Engineer: The target is a NIPSNAP family protein from Actinomycetota: MIVEQRDYHVFTGKLPELVRLYADDGIAIQQEVLGGFIGAFTTDVGALSTYTSLWGYPSYAARDERRATLQAREDWRAFLVRIQPLIHTQQNRILVPTPFSPIGS

The starting binder is a nanobody of 117 residues: QWQLVESGGGLVQAGGSLRLSCTASGFTVSTAVMGWYRQTAGNEREWVAFIFRGGFTVYADSVKGRFTISRDNAKNTVYLQMNSLKPEDTAVYYCAARRKGMKEMSWGQGTPVTVSS

Backbone model:
Amino acid sequence: MIVEQRDYHVFTGKLPELVRLYADDGIAIQQEVLGGFIGAFTTDVGALSTYTSLWGYPSYAARDERRATLQAREDWRAFLVRIQPLIHTQQNRILVPTPFSPIGS
Amino acid sequence: QWQLVESGGGLVQAGGSLRLSCTASGFTVSTAVMGWYRQTAGNEREWVAFIFRGGFTVYADSVKGRFTISRDNAKNTVYLQMNSLKPEDTAVYYCAARRKGMKEMSWGQGTPVTVSS
């Protein structure tokens, strides 16, 4: 199992709008296609105005396939048109669960 | 069982307007991503507009500023207001729904629109 952390650095003042759009529409689309949703968070201390989501996949191959499927959906691409102007930068990392992690074991 | 029923298509002069309607049964339009597609002869269906569950809308570049998608939850109906129509807008227009939990689009029967010059 691998865990992908995705960080969106959102323009100042736009984080509440981005969270609302995901709550109303985006997260349901992502969960249906990607599966393995672990959680989503905003930063309280540190790099402010940041939306972070965590996603579990059984393999890199499953991640590549599921993300390609998501990006091919026209409703998802249309959703991205709405949210992309709110995002300044983004980054990700792939994490490997430790044997004592309650996630991934 | 679900159903999508389109109406409002027809013949109109260039520069004119039409309003298409799509009434749903068997599901609530506010729980789905609702949209309009169109298809010209010999081509694949192309999306025109979406209205998302939270109510925001997105348009294809070819129709921005001329077409408006809207939703009336009390009537379980989605509309496409088409203004400043051009001959290239001639197509069969399909109502479509991405219903909650479904991988496949749900389609209406289509309503033909002809814009004469």

How does it sit?

Analyst: Every structure here, and every verdict on binding, is computed rather than measured. Numbering runs sequentially along each chain, with no antibody scheme. The nanobody lies against a mostly helical site, chiefly through CDR2. Its F50, F52, F56 and V58 cover a patch that includes target L21, A78, F79 and V81. Around that patch, the backbones of binder R53 and G54 hydrogen-bond to target D25, and R53 adds a salt bridge. Framework Y37 and W47 meet target E74, and R98 in CDR3 pairs with target D75.

Engineer: The first step is V33I in CDR1, where valine only grazes target D25 and D75. How does the variant stack up against the starting design?

Analyst: Ahead of it on predicted binding, so V33I enters the parent sequence, the best design so far. Isoleucine rests against target I29, and its extra carbon probably closes a small gap between hydrophobic side chains.

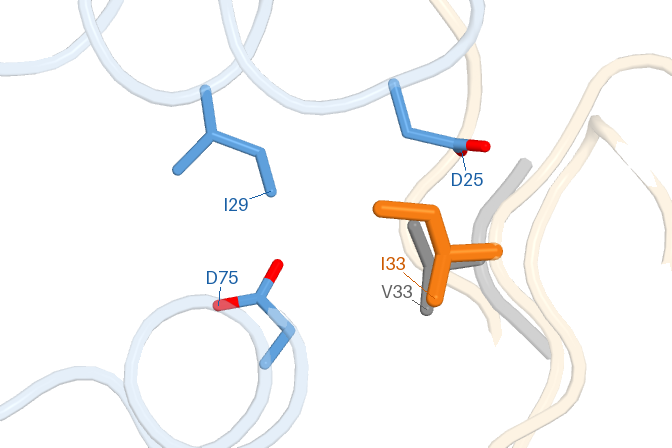
V33I with target D25, I29 and D75, showing the old side chain in gray, the new in orange and target residues in blue. Dashes in these pictures mark polar contacts in a single prediction; the text follows the consensus of the predictions, so the two can differ.

Engineer: Binder F50 in CDR2 lies against target E74, D75 and A78. Suppose someone swaps in F50L. Would that be an upgrade?

Analyst: No, a large predicted downgrade. The variant has no reliable modelled placement, so its contacts are unknown. Leucine is hydrophobic too, but may lack the ring's reach and broad face.

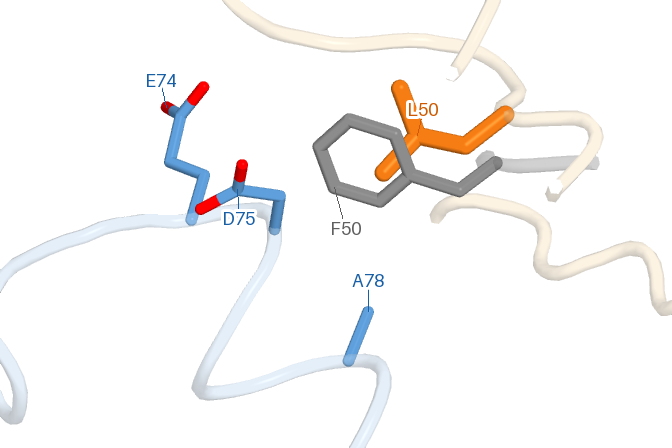
F50L with target E74, D75 and A78.

Engineer: Binder G54 in CDR2 hydrogen-bonds to target D25 through its backbone. Is G54H an upgrade?

Analyst: No, a steep downgrade in computed binding, with no dependable pose. Glycine allows backbone shapes that other residues resist, so histidine may distort the turn or simply crowd it.

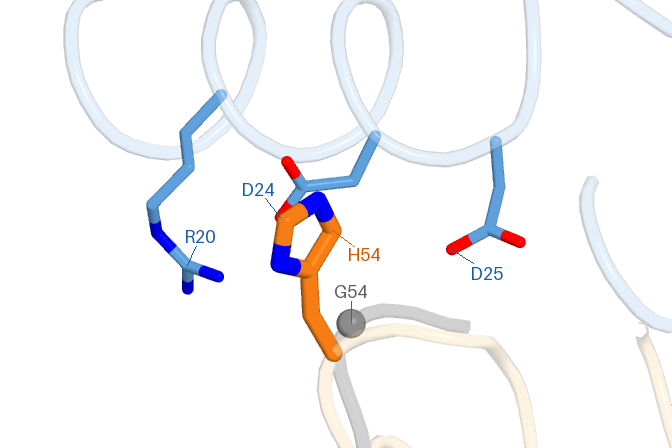
G54H laid onto the parent's pose, with target R20, D24 and D25.

Engineer: F56, also in CDR2, touches target L21, F79 and R82. Does the nanobody bind better with F56W?

Analyst: No, it is predicted to bind far worse, and its position becomes uncertain. Tryptophan's rigid double ring may be too bulky for the space among those residues.

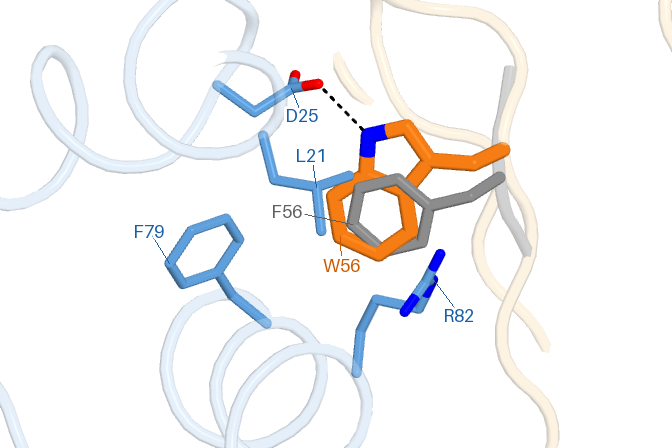
F56W with target L21, D25, F79 and R82.

Engineer: In what direction, if any, would F56M move binding, replacing that same ring against target L21, F79 and R82?

Analyst: Sharply upward in the predictions, and the parent sequence becomes V33I/F56M. Methionine touches the same residues, and its flexible, unbranched chain plausibly fits them more comfortably. Elsewhere, binder F52 gains packing with target I29 and D75, and binder Y37 with target E74, relative to V33I alone. Binder R53 loses its packing and salt bridge with target D25. The benefit may therefore involve the wider interface settling.

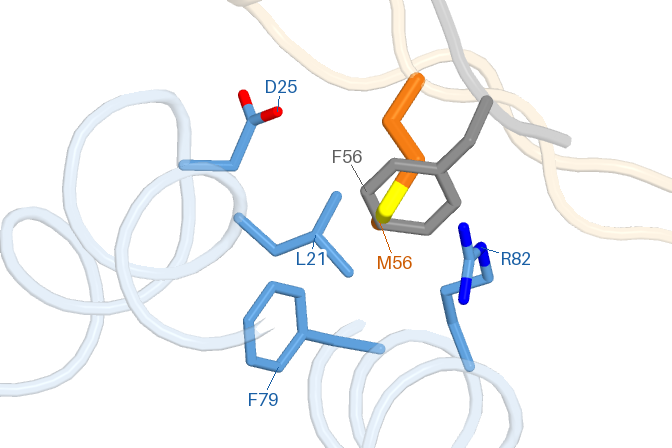
F56M with target L21, D25, F79 and R82.

Engineer: F52 in CDR2 now nestles among target D25, I29, D75, A78 and F79. Which direction does affinity move with F52Y?

Analyst: Predicted affinity moves far downward, and no trustworthy pose emerges. Tyrosine adds only a hydroxyl, but such an enclosed position may offer no room for it, or no good hydrogen bond to repay burying it.

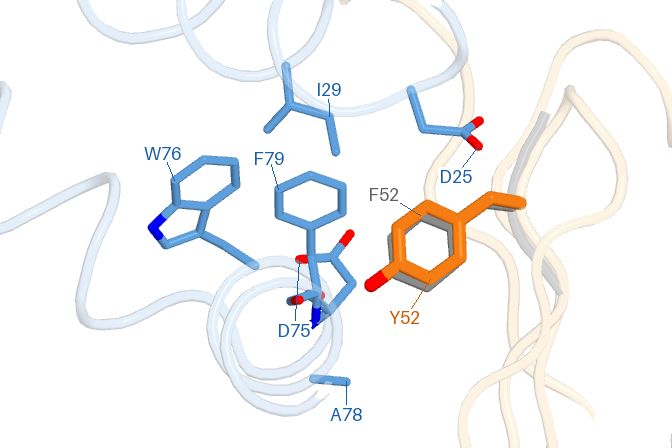
F52Y laid onto the parent's pose, with target D25, I29, D75, W76, A78 and F79.

Engineer: R98 in CDR3 forms a salt bridge with target D75 but also leans on target R73, another positive charge. How does R98Q stack up against the parent sequence?

Analyst: Far behind on predicted binding, with the complex left uncertain. Glutamine removes the like-charge pairing but also gives up the salt bridge and some reach, which probably matter more.

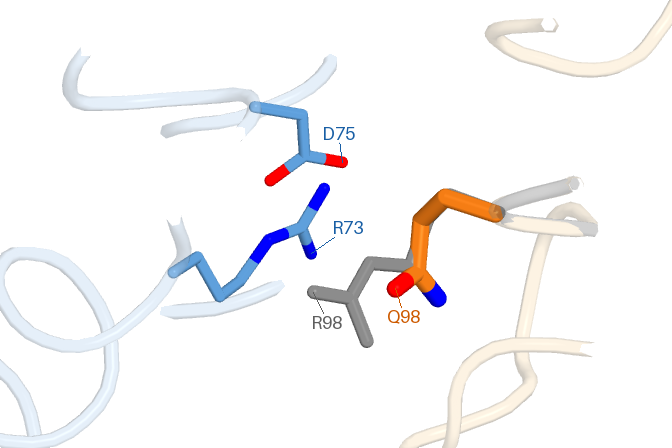
R98Q laid onto the parent's pose, with target R73 and D75.

Engineer: Suppose someone swaps in F50N, where the binder's ring covers target E74, D75 and A78. Would that be an upgrade?

Analyst: No, a severe computed downgrade, without a pose to rely on. A polar amide might seem suited to acidic neighbours, but the ring likely packs against their carbon portions, which short asparagine would cover poorly.

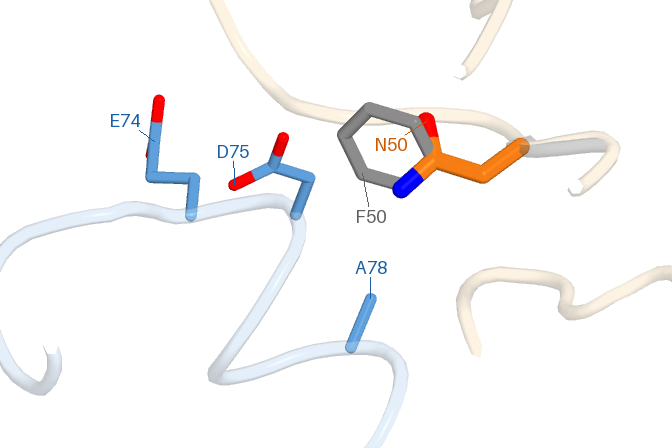
F50N laid onto the parent's pose, with target E74, D75 and A78.

Engineer: V58 in CDR2 sits against target A78 and V81. Is V58F an upgrade?

Analyst: No, it is expected to be a major downgrade, and the binder cannot be placed with confidence. Valine already reaches the helix, so a phenyl ring may push the surfaces apart.

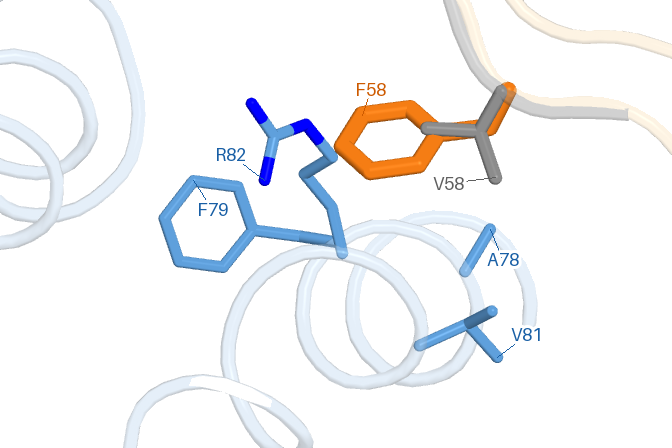
V58F laid onto the parent's pose, with target A78, F79, V81 and R82.

Engineer: Binder F52 has acidic target neighbours, D25 and D75, alongside I29, A78 and F79. Does the nanobody bind better with F52R?

Analyst: No, much worse by prediction. There is no credible pose to show whether arginine reaches either acid. Putting a charge against the hydrophobic residues, and losing the ring, probably costs more than a salt bridge could return.

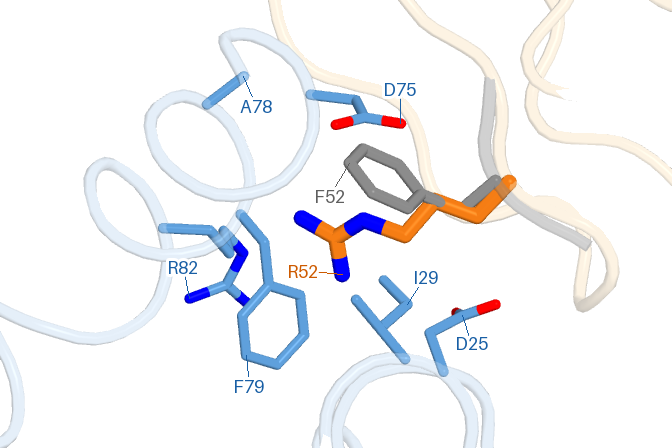
F52R laid onto the parent's pose, with target D25, I29, D75, A78, F79 and R82.

Engineer: R53 in CDR2 now holds target D25 only through a backbone hydrogen bond. In what direction, if any, would R53Y move binding?

Analyst: Steeply downward, as modelled, with no settled placement. The backbone contact alone doesn't explain that. Perhaps a bulky ring fits badly here, or a positive charge helps near target D24 and D25 even without a steady salt bridge.

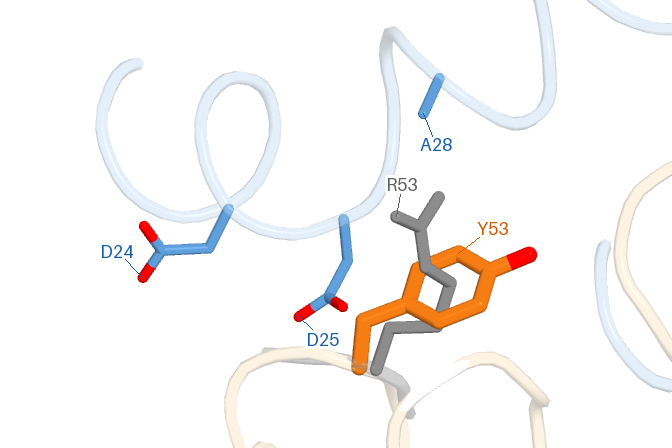
R53Y laid onto the parent's pose, with target D24, D25 and A28.

Engineer: M105 in CDR3 makes no consistent contact with the target. Which direction does affinity move with M105Y?

Analyst: Computed affinity drops a long way. Tyrosine only brushes target D75, which doesn't account for the loss. An effect on the shape of CDR3 is one possibility.

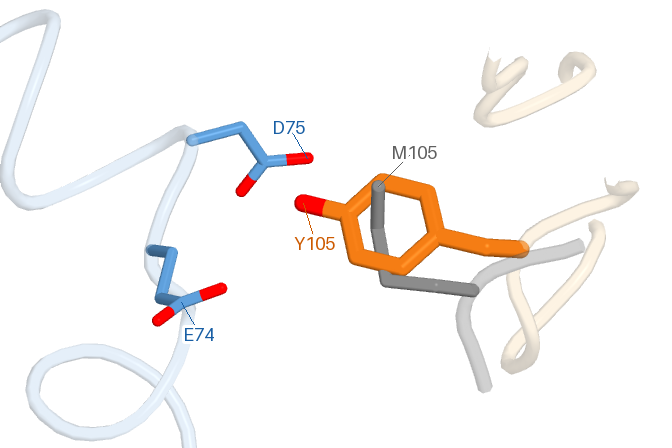
M105Y with target E74 and D75.

Engineer: This step returns to binder F50, over target E74, D75 and A78. How does F50I stack up against the parent sequence?

Analyst: Far behind it in the predictions, and its contacts can't be read reliably. With leucine, asparagine and isoleucine all falling short, the likely requirement is phenylalanine's size and flat shape, beyond hydrophobicity alone.

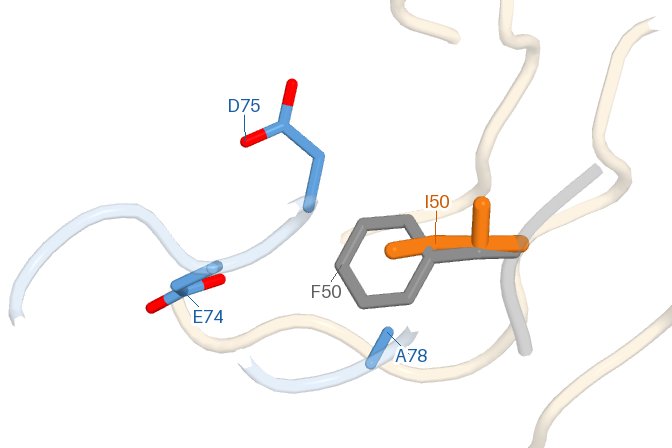
F50I with target E74, D75 and A78.

Engineer: G101 in CDR3 hardly reaches target E32. Suppose someone swaps in G101H. Would that be an upgrade?

Analyst: No, more of a wash for predicted binding, so the parent sequence keeps glycine. Histidine makes a backbone hydrogen bond to target E32, but that may merely replace a bond to water, for little net gain.

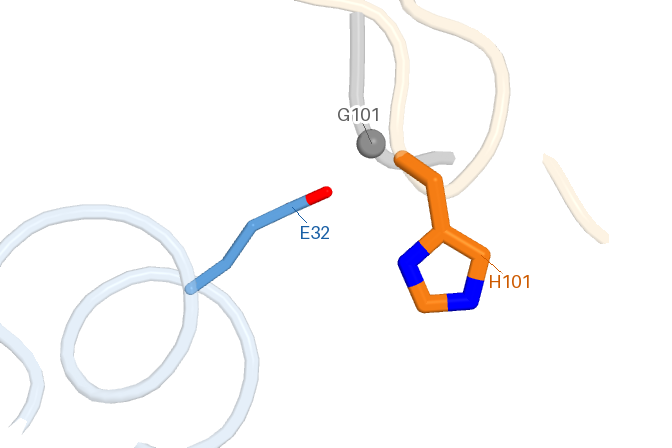
G101H with target E32.

Engineer: Binder M56 lies among target L21, F79 and R82. Is M56V an upgrade?

Analyst: No, a large predicted downgrade, leaving the pose in doubt. Short, branched valine probably can't reach as far. Taken with phenylalanine and tryptophan, it suggests that this position needs length without rigid bulk.

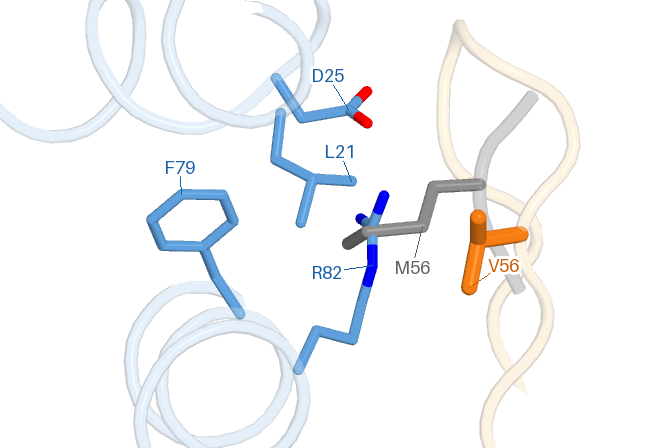
M56V with target L21, D25, F79 and R82.

Engineer: Take binder R53 again, with its backbone bond to target D25. Does the nanobody bind better with R53K?

Analyst: No, about the same by prediction, and arginine stays. Lysine preserves the backbone bond. Since it is tolerated and tyrosine is not, a flexible, positive side chain seems to suit this acidic surface, though charge and shape can't be separated here.

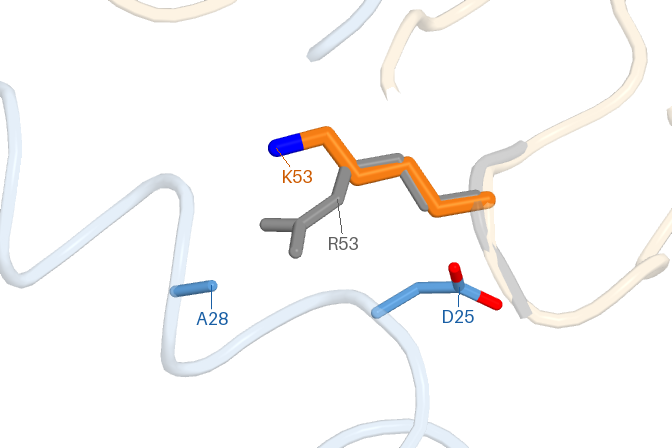
R53K with target D25 and A28.

Engineer: Which design ranks best overall?

Analyst: V33I/F56M, which has a confidently modelled interface and is predicted to bind far better than the start. Its sequence is: QWQLVESGGGLVQAGGSLRLSCTASGFTVSTAIMGWYRQTAGNEREWVAFIFRGGMTVYADSVKGRFTISRDNAKNTVYLQMNSLKPEDTAVYYCAARRKGMKEMSWGQGTPVTVSS

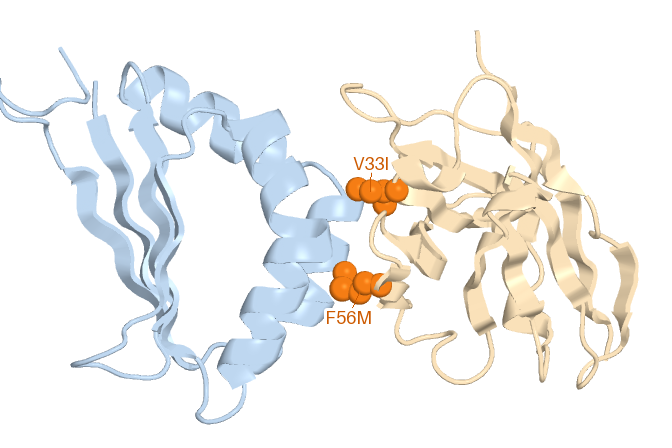
The whole final complex, with the target in pale blue, the binder in pale orange and the V33I/F56M side chains as orange spheres.

Engineer: What does this target want from a binder?

Analyst: The predictions favor a closely fitted hydrophobic core, built mostly from CDR2. That means phenylalanine at binder positions 50 and 52, both meeting target A78, and flexible methionine at 56 against target L21, F79 and R82. Compact valine suits binder 58, beside target V81, and isoleucine at binder 33 reaches target I29 and D75.

Around that core, they favor partners for the target's acids: binder R98 for D75, and the backbone of binder 53 and 54 for D25, with arginine or lysine followed by glycine. Framework Y37 hydrogen-bonds to target E74, and W47 rests on target A78 in the final model, though no mutation tests either.

They disfavor smaller side chains at binder 50, a hydroxyl or charge at 52, rings at 53, 54 and 58, rigid bulk or a short branch at 56, and neutral glutamine at 98. Tyrosine at 105 is also worth avoiding, although the methionine there makes no lasting target contact.